Student: The target is the bacterial CRISPR-associated endoribonuclease Cas2: MKATHYLVSYDIADDKRLRKVARIMEDFGERVLYSVFECHLTPVQLEALRRSVEPILDPLEDSVRYYPICERCEKHIEHLGRDKKFLRRKEFEIL

The starting design is an 80-residue minibinder: QDERRRRNFRLASPVLGEALKDNEPLSREVRDEMSELMREWTEDEVRRFLRLALQYAGTNPLGAEMARRARAELERARRQ

Co-folded model of the target and the binder:
Amino acid sequence: MKATHYLVSYDIADDKRLRKVARIMEDFGERVLYSVFECHLTPVQLEALRRSVEPILDPLEDSVRYYPICERCEKHIEHLGRDKKFLRRKEFEIL
Amino acid sequence: QDERRRRNFRLASPVLGEALKDNEPLSREVRDEMSELMREWTEDEVRRFLRLALQYAGTNPLGAEMARRARAELERARRQ
């Protein structure tokens, strides 16, 4: 089954819950910002991630967002303003 | 290779079990991927998955469906 590129962003009020979620996220993807991960997930992997993370959250104080990035959208990324792990940024060495 | 297969089984099995326990559906995409993953699993792993689904098959349509898919995989593997 084909994996989809996801950006997963979370905002968690409590340090203990934050650490738990971050630890889980490291099993599914790569950290790109303090509370933002890039993941390549199949449907089963996404479901597993959701079931691992969402029970930890406090629905009144916490949030998580899963942003799917389609293949067509990936092809049209300009290679500017993204983190340095994108190979397209490295090839765009204007400086 | 064996590590990737074991990881896929260890991710899929709890996903099915939790959905069955909570009487929740799984999306078509998730169910179809589980069928694809079964082709990579050992016979023992497919039988474990079947037993999990059968625990709920009498009362949960998801359990009945996934049991049918696991049996189909065991039958397909026998023909090879």

How does it sit?

Tutor: Two helices and their connecting loop meet the target. From the first helix, Arg7 hydrogen-bonds to target Asp27's backbone, and Val15 lies against target Glu47 and Ala48. In the loop, Glu24 forms a salt bridge with target Arg51, and Leu26 touches Glu47. From the second helix, Glu29 and Val30 cover target Pro43, while Glu33 and Glu36 hydrogen-bond around target Met1, Thr42 and Val44. All structures and binding outcomes here are predictions, with no experiments behind them.

Student: Is the binder's R51A mutant predicted to bind better?

Tutor: Yes, far better, and it becomes the incumbent. This position, in the binder's third helix, has no lasting target contact as arginine or alanine, so contacts don't explain the gain.

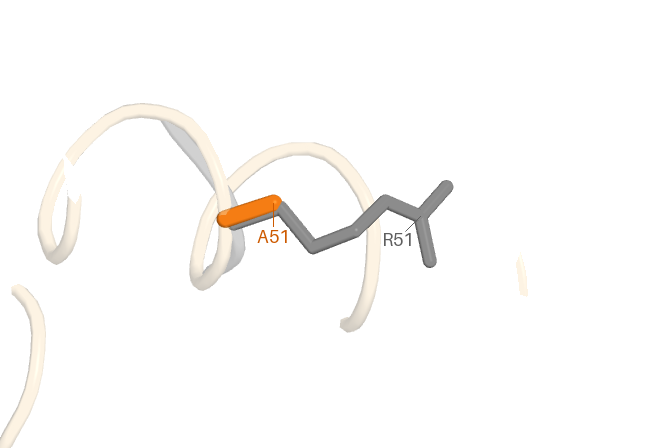
The binder's R51A, old side chain gray and new orange, with no target residue (blue elsewhere) near enough to draw. Only one of the repeated predictions is pictured each time, with dashes for its possible hydrogen bonds; some don't hold up in repeat predictions, and the text doesn't count them.

Student: Give me a call on E18F+E29R+L37S: keep, cut, or indifferent?

Tutor: Cut; predicted binding worsens sharply, with no reliable placement. In the incumbent, Glu18 lies against target Arg51, Glu29 against Pro43, and Leu37 grazes Val44. Removing an acid beside arginine may hurt, but any of the three could be responsible.

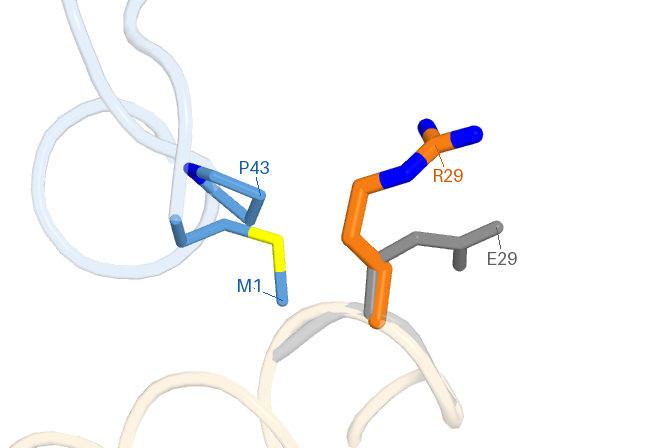
E29R overlaid on the earlier pose, with target Met1 and Pro43.

Student: Is P14G+P25S+A77M a stronger binder than the incumbent?

Tutor: Yes, predicted stronger, and it takes over. None of these positions steadily contacts the target, but binder Leu11 now nestles against target Phe28 and Ala48. Perhaps removing a proline lets the first helix settle, though no mutation is isolated.

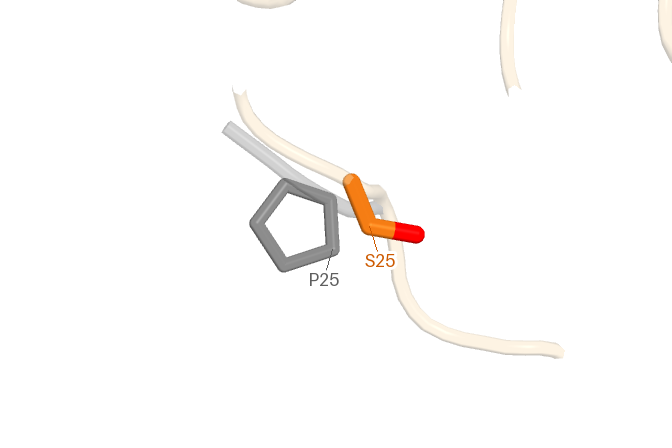
P25S, with no target residue close enough to show.

Student: Would R7A+L26V+E33Q be a step backward?

Tutor: Yes, a large one in the prediction. Ala7 loses the hydrogen bond to target Asp27, and binder Leu11 slips from target Phe28 toward Val44 and Gln45. Val26 still touches target Glu47 and Gln33 keeps its hydrogen bonds, so I suspect the first helix's lost anchoring.

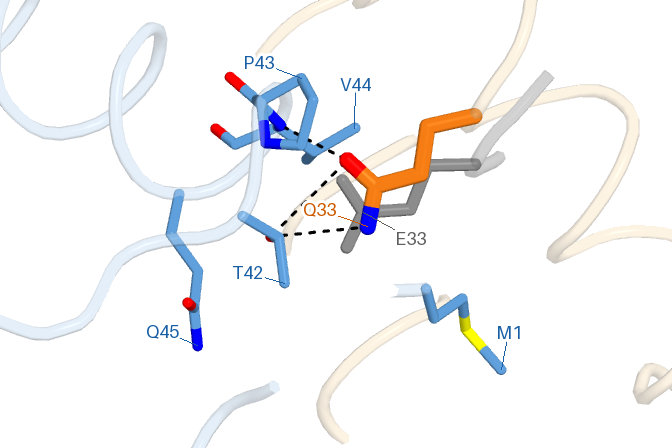
E33Q beside target Met1, Thr42, Pro43, Val44 and Gln45.

Student: How would L11A+A12F+D22P change engagement with the target?

Tutor: It greatly weakens predicted engagement, leaving the pose uncertain. Alanine shortens the side chain that reached target Phe28, phenylalanine adds bulk near target Val44, and proline may disturb the first helix's end. Their effects can't be separated.

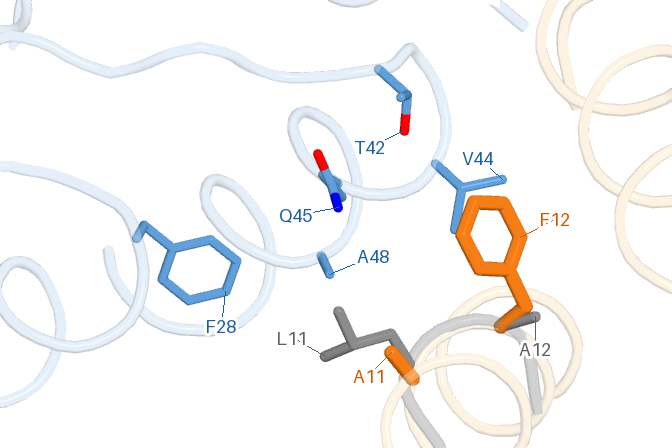
L11A and A12F superimposed on the earlier pose, near target Phe28, Val44 and Ala48.

Student: Is A12Y+E33Y+E36K harmful or helpful?

Tutor: Very harmful, apparently: no convincing complex is predicted. Glu33 hydrogen-bonded to target Thr42 and Val44's backbone, and Glu36 to Met1's backbone. Tyrosine probably fits that network poorly, and lysine's side chain cannot accept hydrogen bonds. Tyr12 may also crowd the interface.

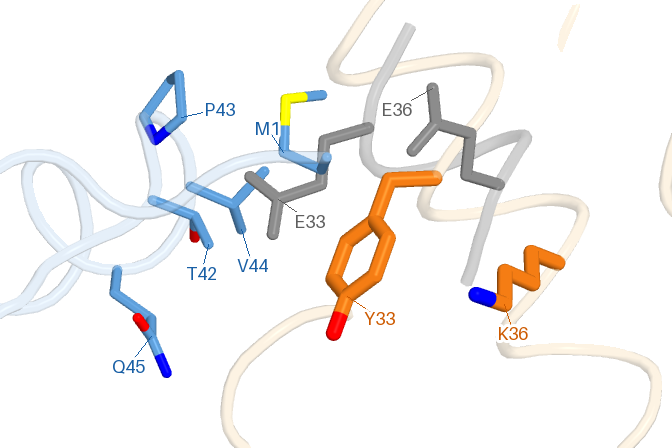
E33Y and E36K around target Met1, Thr42 and Val44.

Student: Is the L26Y mutant predicted to be the better binder?

Tutor: No, far worse, without a trustworthy pose. Leu26 rests against target Glu47 from the loop. Since this mutation stands alone, I infer that the spot has little room for a large aromatic ring.

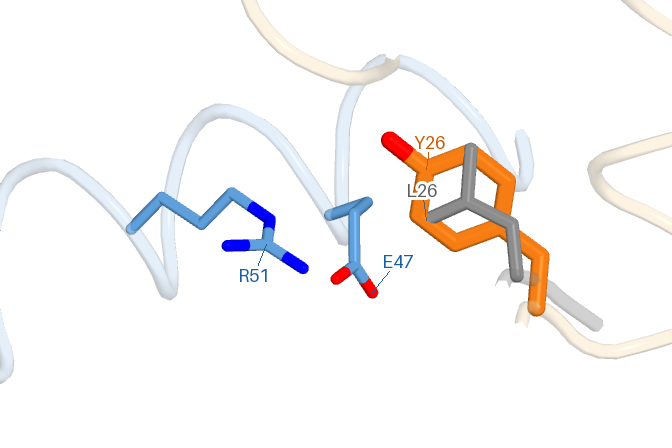
L26Y with target Glu47 and Arg51.

Student: Keep, cut, or indifferent on E24W?

Tutor: Cut; modelled binding worsens. Trp24 hydrogen-bonds to target Glu47 and leans on Arg51, but the salt bridge is gone, and binder Leu11 leaves target Phe28. The new contacts seemingly don't repay those losses.

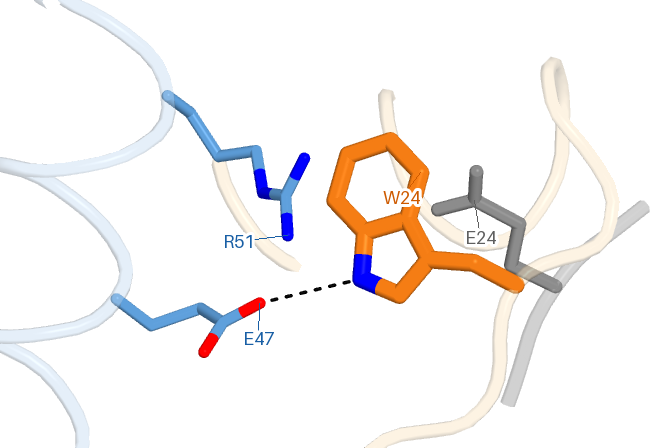
E24W next to target Glu47 and Arg51.

Student: Does L11W bind more strongly than the incumbent?

Tutor: No, it is predicted much weaker and finds no dependable position. Leucine fits against target Phe28 and Ala48; tryptophan is also hydrophobic, but probably too bulky for that patch.

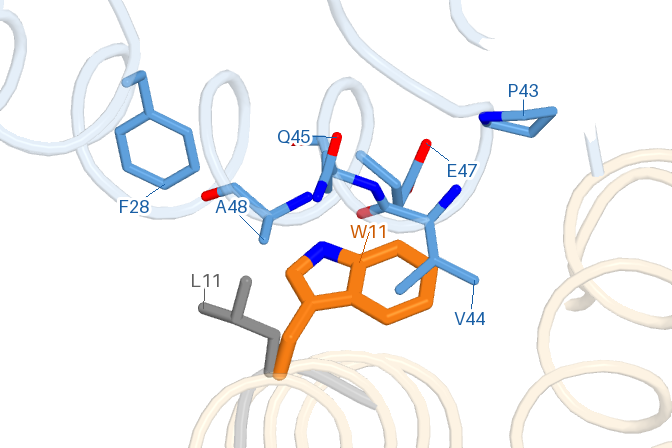
L11W laid over the earlier pose, with target residues including Phe28 and Ala48.

Student: Would D22K set the binder back?

Tutor: No, the prediction is more like standing still, so the incumbent stays. Asp22 only brushes target Arg51, and Lys22 puts a positive charge near it. A flexible side chain at the interface's edge may escape much of the repulsion.

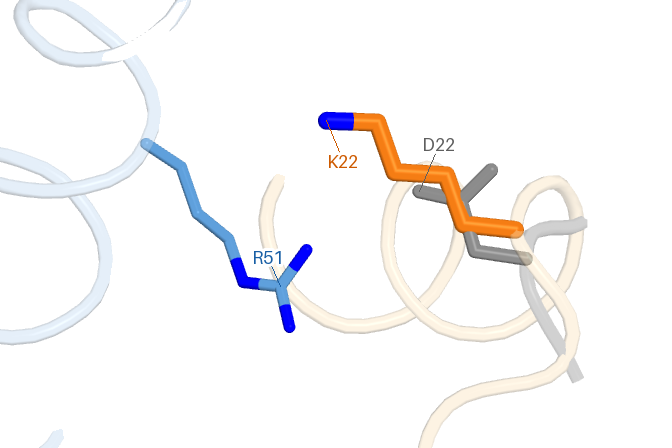
D22K near target Arg51.

Student: What would V15A+A19L+V30I do to engagement?

Tutor: Weaken it severely in the model, which cannot place the binder with confidence. Val15, against target Glu47 and Ala48, shrinks, while Ala19 near target Arg51 and Val30 against Pro43 both grow. A gap, crowding or both could spoil the fit.

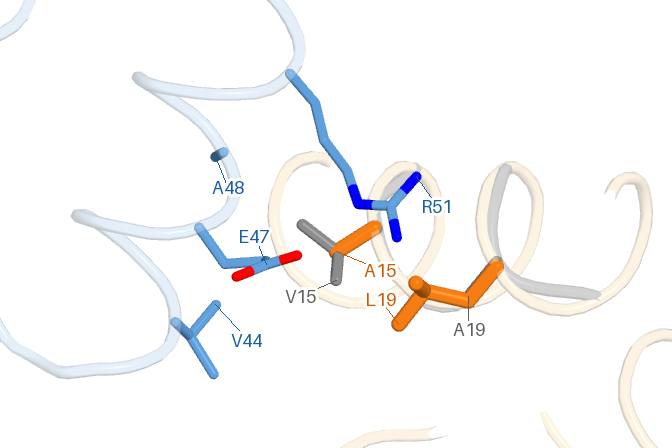
V15A and A19L mapped onto the earlier pose, with target Val44, Glu47, Ala48 and Arg51.

Student: Does R7E+E24K+E29D harm or help?

Tutor: It harms predicted binding. Glu7 loses the hydrogen bond to target Asp27, Lys24 loses the salt bridge to target Arg51, and binder Leu11 leaves Phe28, although binder Asp22 picks up a bridge to Arg51. Asp29 still touches target Pro43, making the charge reversals likelier causes.

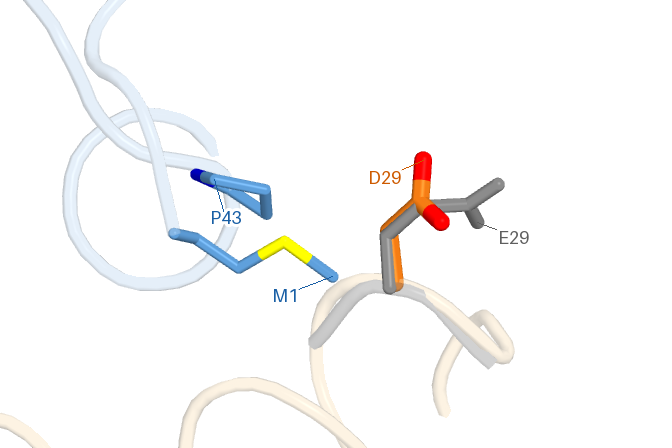
E29D beside target Met1 and Pro43.

Student: Is D2E+E18D+D22K predicted to bind better?

Tutor: Yes, better, and it is the new incumbent. Position 2 stays clear of the target, Asp18 keeps Glu18's contact and salt bridge with target Arg51, and Lys22 sits near that same arginine. D22K alone was neutral, so the shorter acid may fit better, but that is unproven.

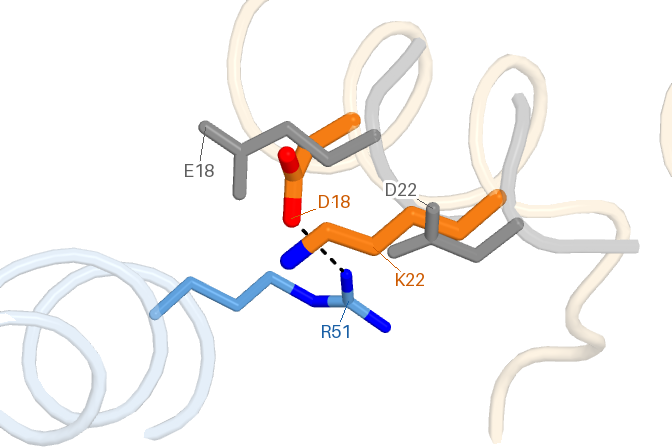
E18D and D22K with target Arg51.

Student: Your call on E2D+N8D+S25P?

Tutor: Indifferent; computed binding is flat, and the incumbent stands. Asp2 makes no steady contact, Asp8 just skims target Gln45, and position 25 grazes target Arg51 either way. These look like peripheral positions.

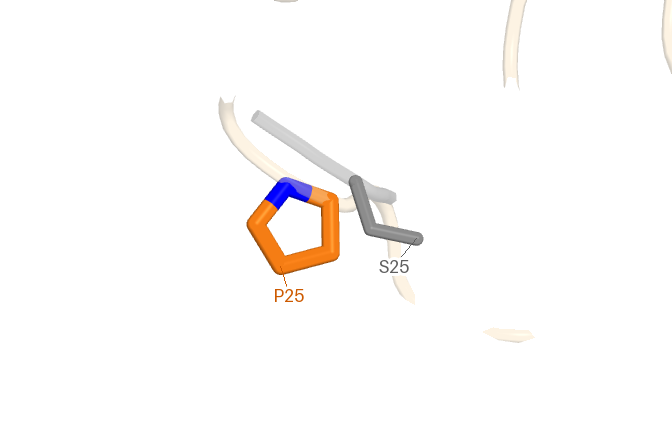
S25P, with no target residue within drawing range.

Student: Is A19P stronger than the incumbent?

Tutor: No, predicted far weaker. Either residue only brushes target Arg51, but binder Glu24 loses its salt bridge, while binder Val15 gains a backbone hydrogen bond to that arginine. Proline lacks the backbone NH a helix needs, so it probably distorts this stretch.

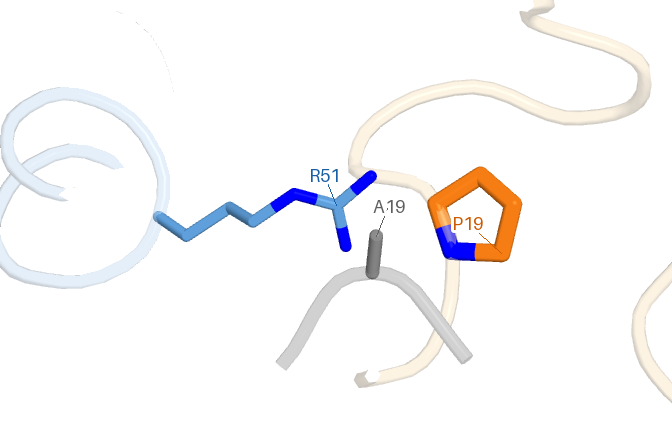
A19P near target Arg51, with the old binder laid onto the new pose.

Student: Would L11I+D18S+E33D be a step backward?

Tutor: Yes, predicted binding worsens. Ile11 trades target Phe28 and Ala48 for Gln45, and Ser18 offers target Arg51 a hydrogen bond in place of a salt bridge. Asp33 retains its hydrogen bonds and the second helix gains contacts, so the first helix's losses may dominate.

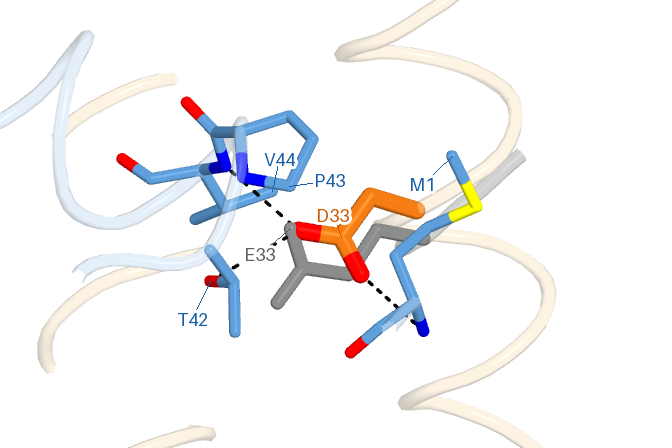
E33D among target Met1, Thr42, Pro43 and Val44.

Student: How would L11M+E24P+D32S alter engagement?

Tutor: It weakens modelled engagement. Met11 keeps target Phe28 and Ala48 and adds Gln45, and position 32 still grazes target Met1. However, Pro24 gives up the salt bridge to target Arg51, and binder Arg7 loses Asp27; those losses may explain the decline.

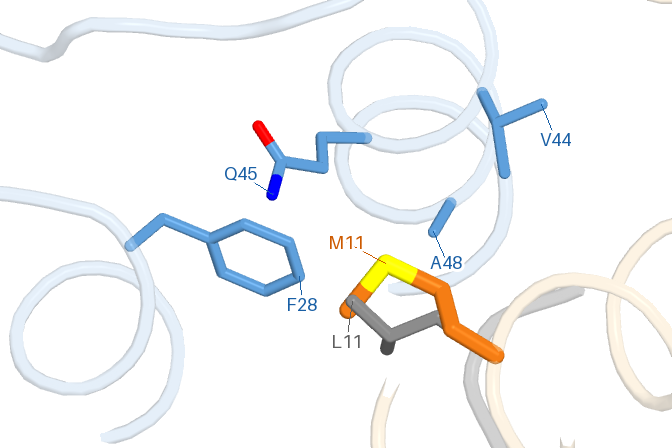
L11M with target Phe28, Val44, Gln45 and Ala48.

Student: Which design comes out best overall?

Tutor: The one carrying R51A, P14G+P25S+A77M and D2E+E18D+D22K, with a confidently modelled interface and far better predicted binding than the start: QEERRRRNFRLASGVLGDALKKNESLSREVRDEMSELMREWTEDEVRRFLALALQYAGTNPLGAEMARRARAELERMRRQ

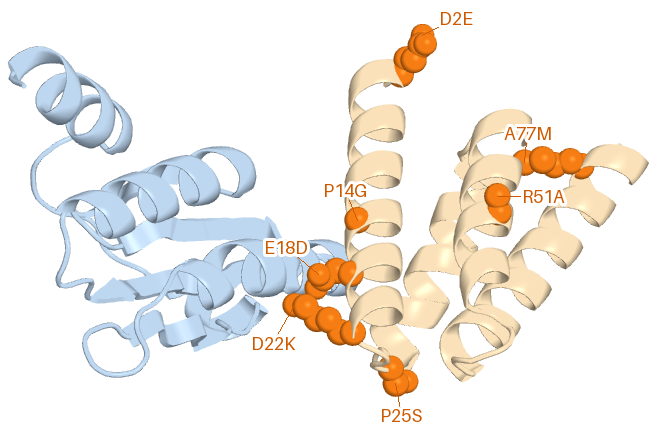
The final complex, target pale blue and binder pale orange, with side chains changed from the start as orange spheres.

Student: So what does this target want from a binder?

Tutor: The predictions favor a medium-sized hydrophobic side chain, leucine, at binder position 11 against target Phe28 and Ala48, with Arg7 reaching target Asp27's backbone. They favor acids at binder 18 and 24 to pair with target Arg51, and hydrogen-bond acceptors at 33 and 36 for target Met1, Thr42 and Val44. Compact Val15, Leu26 and Val30, along with Glu29, cover the target's helix from Pro43 to Ala48, though several of these assignments rest on combined mutations.

They disfavor large aromatics at binder 11 and 26, proline at 19, and giving up the acid at 24. Extra contacts alone are no guide, and changes away from the interface deserve attention, since the large gain from the binder's R51A comes from a position with no steady target contact.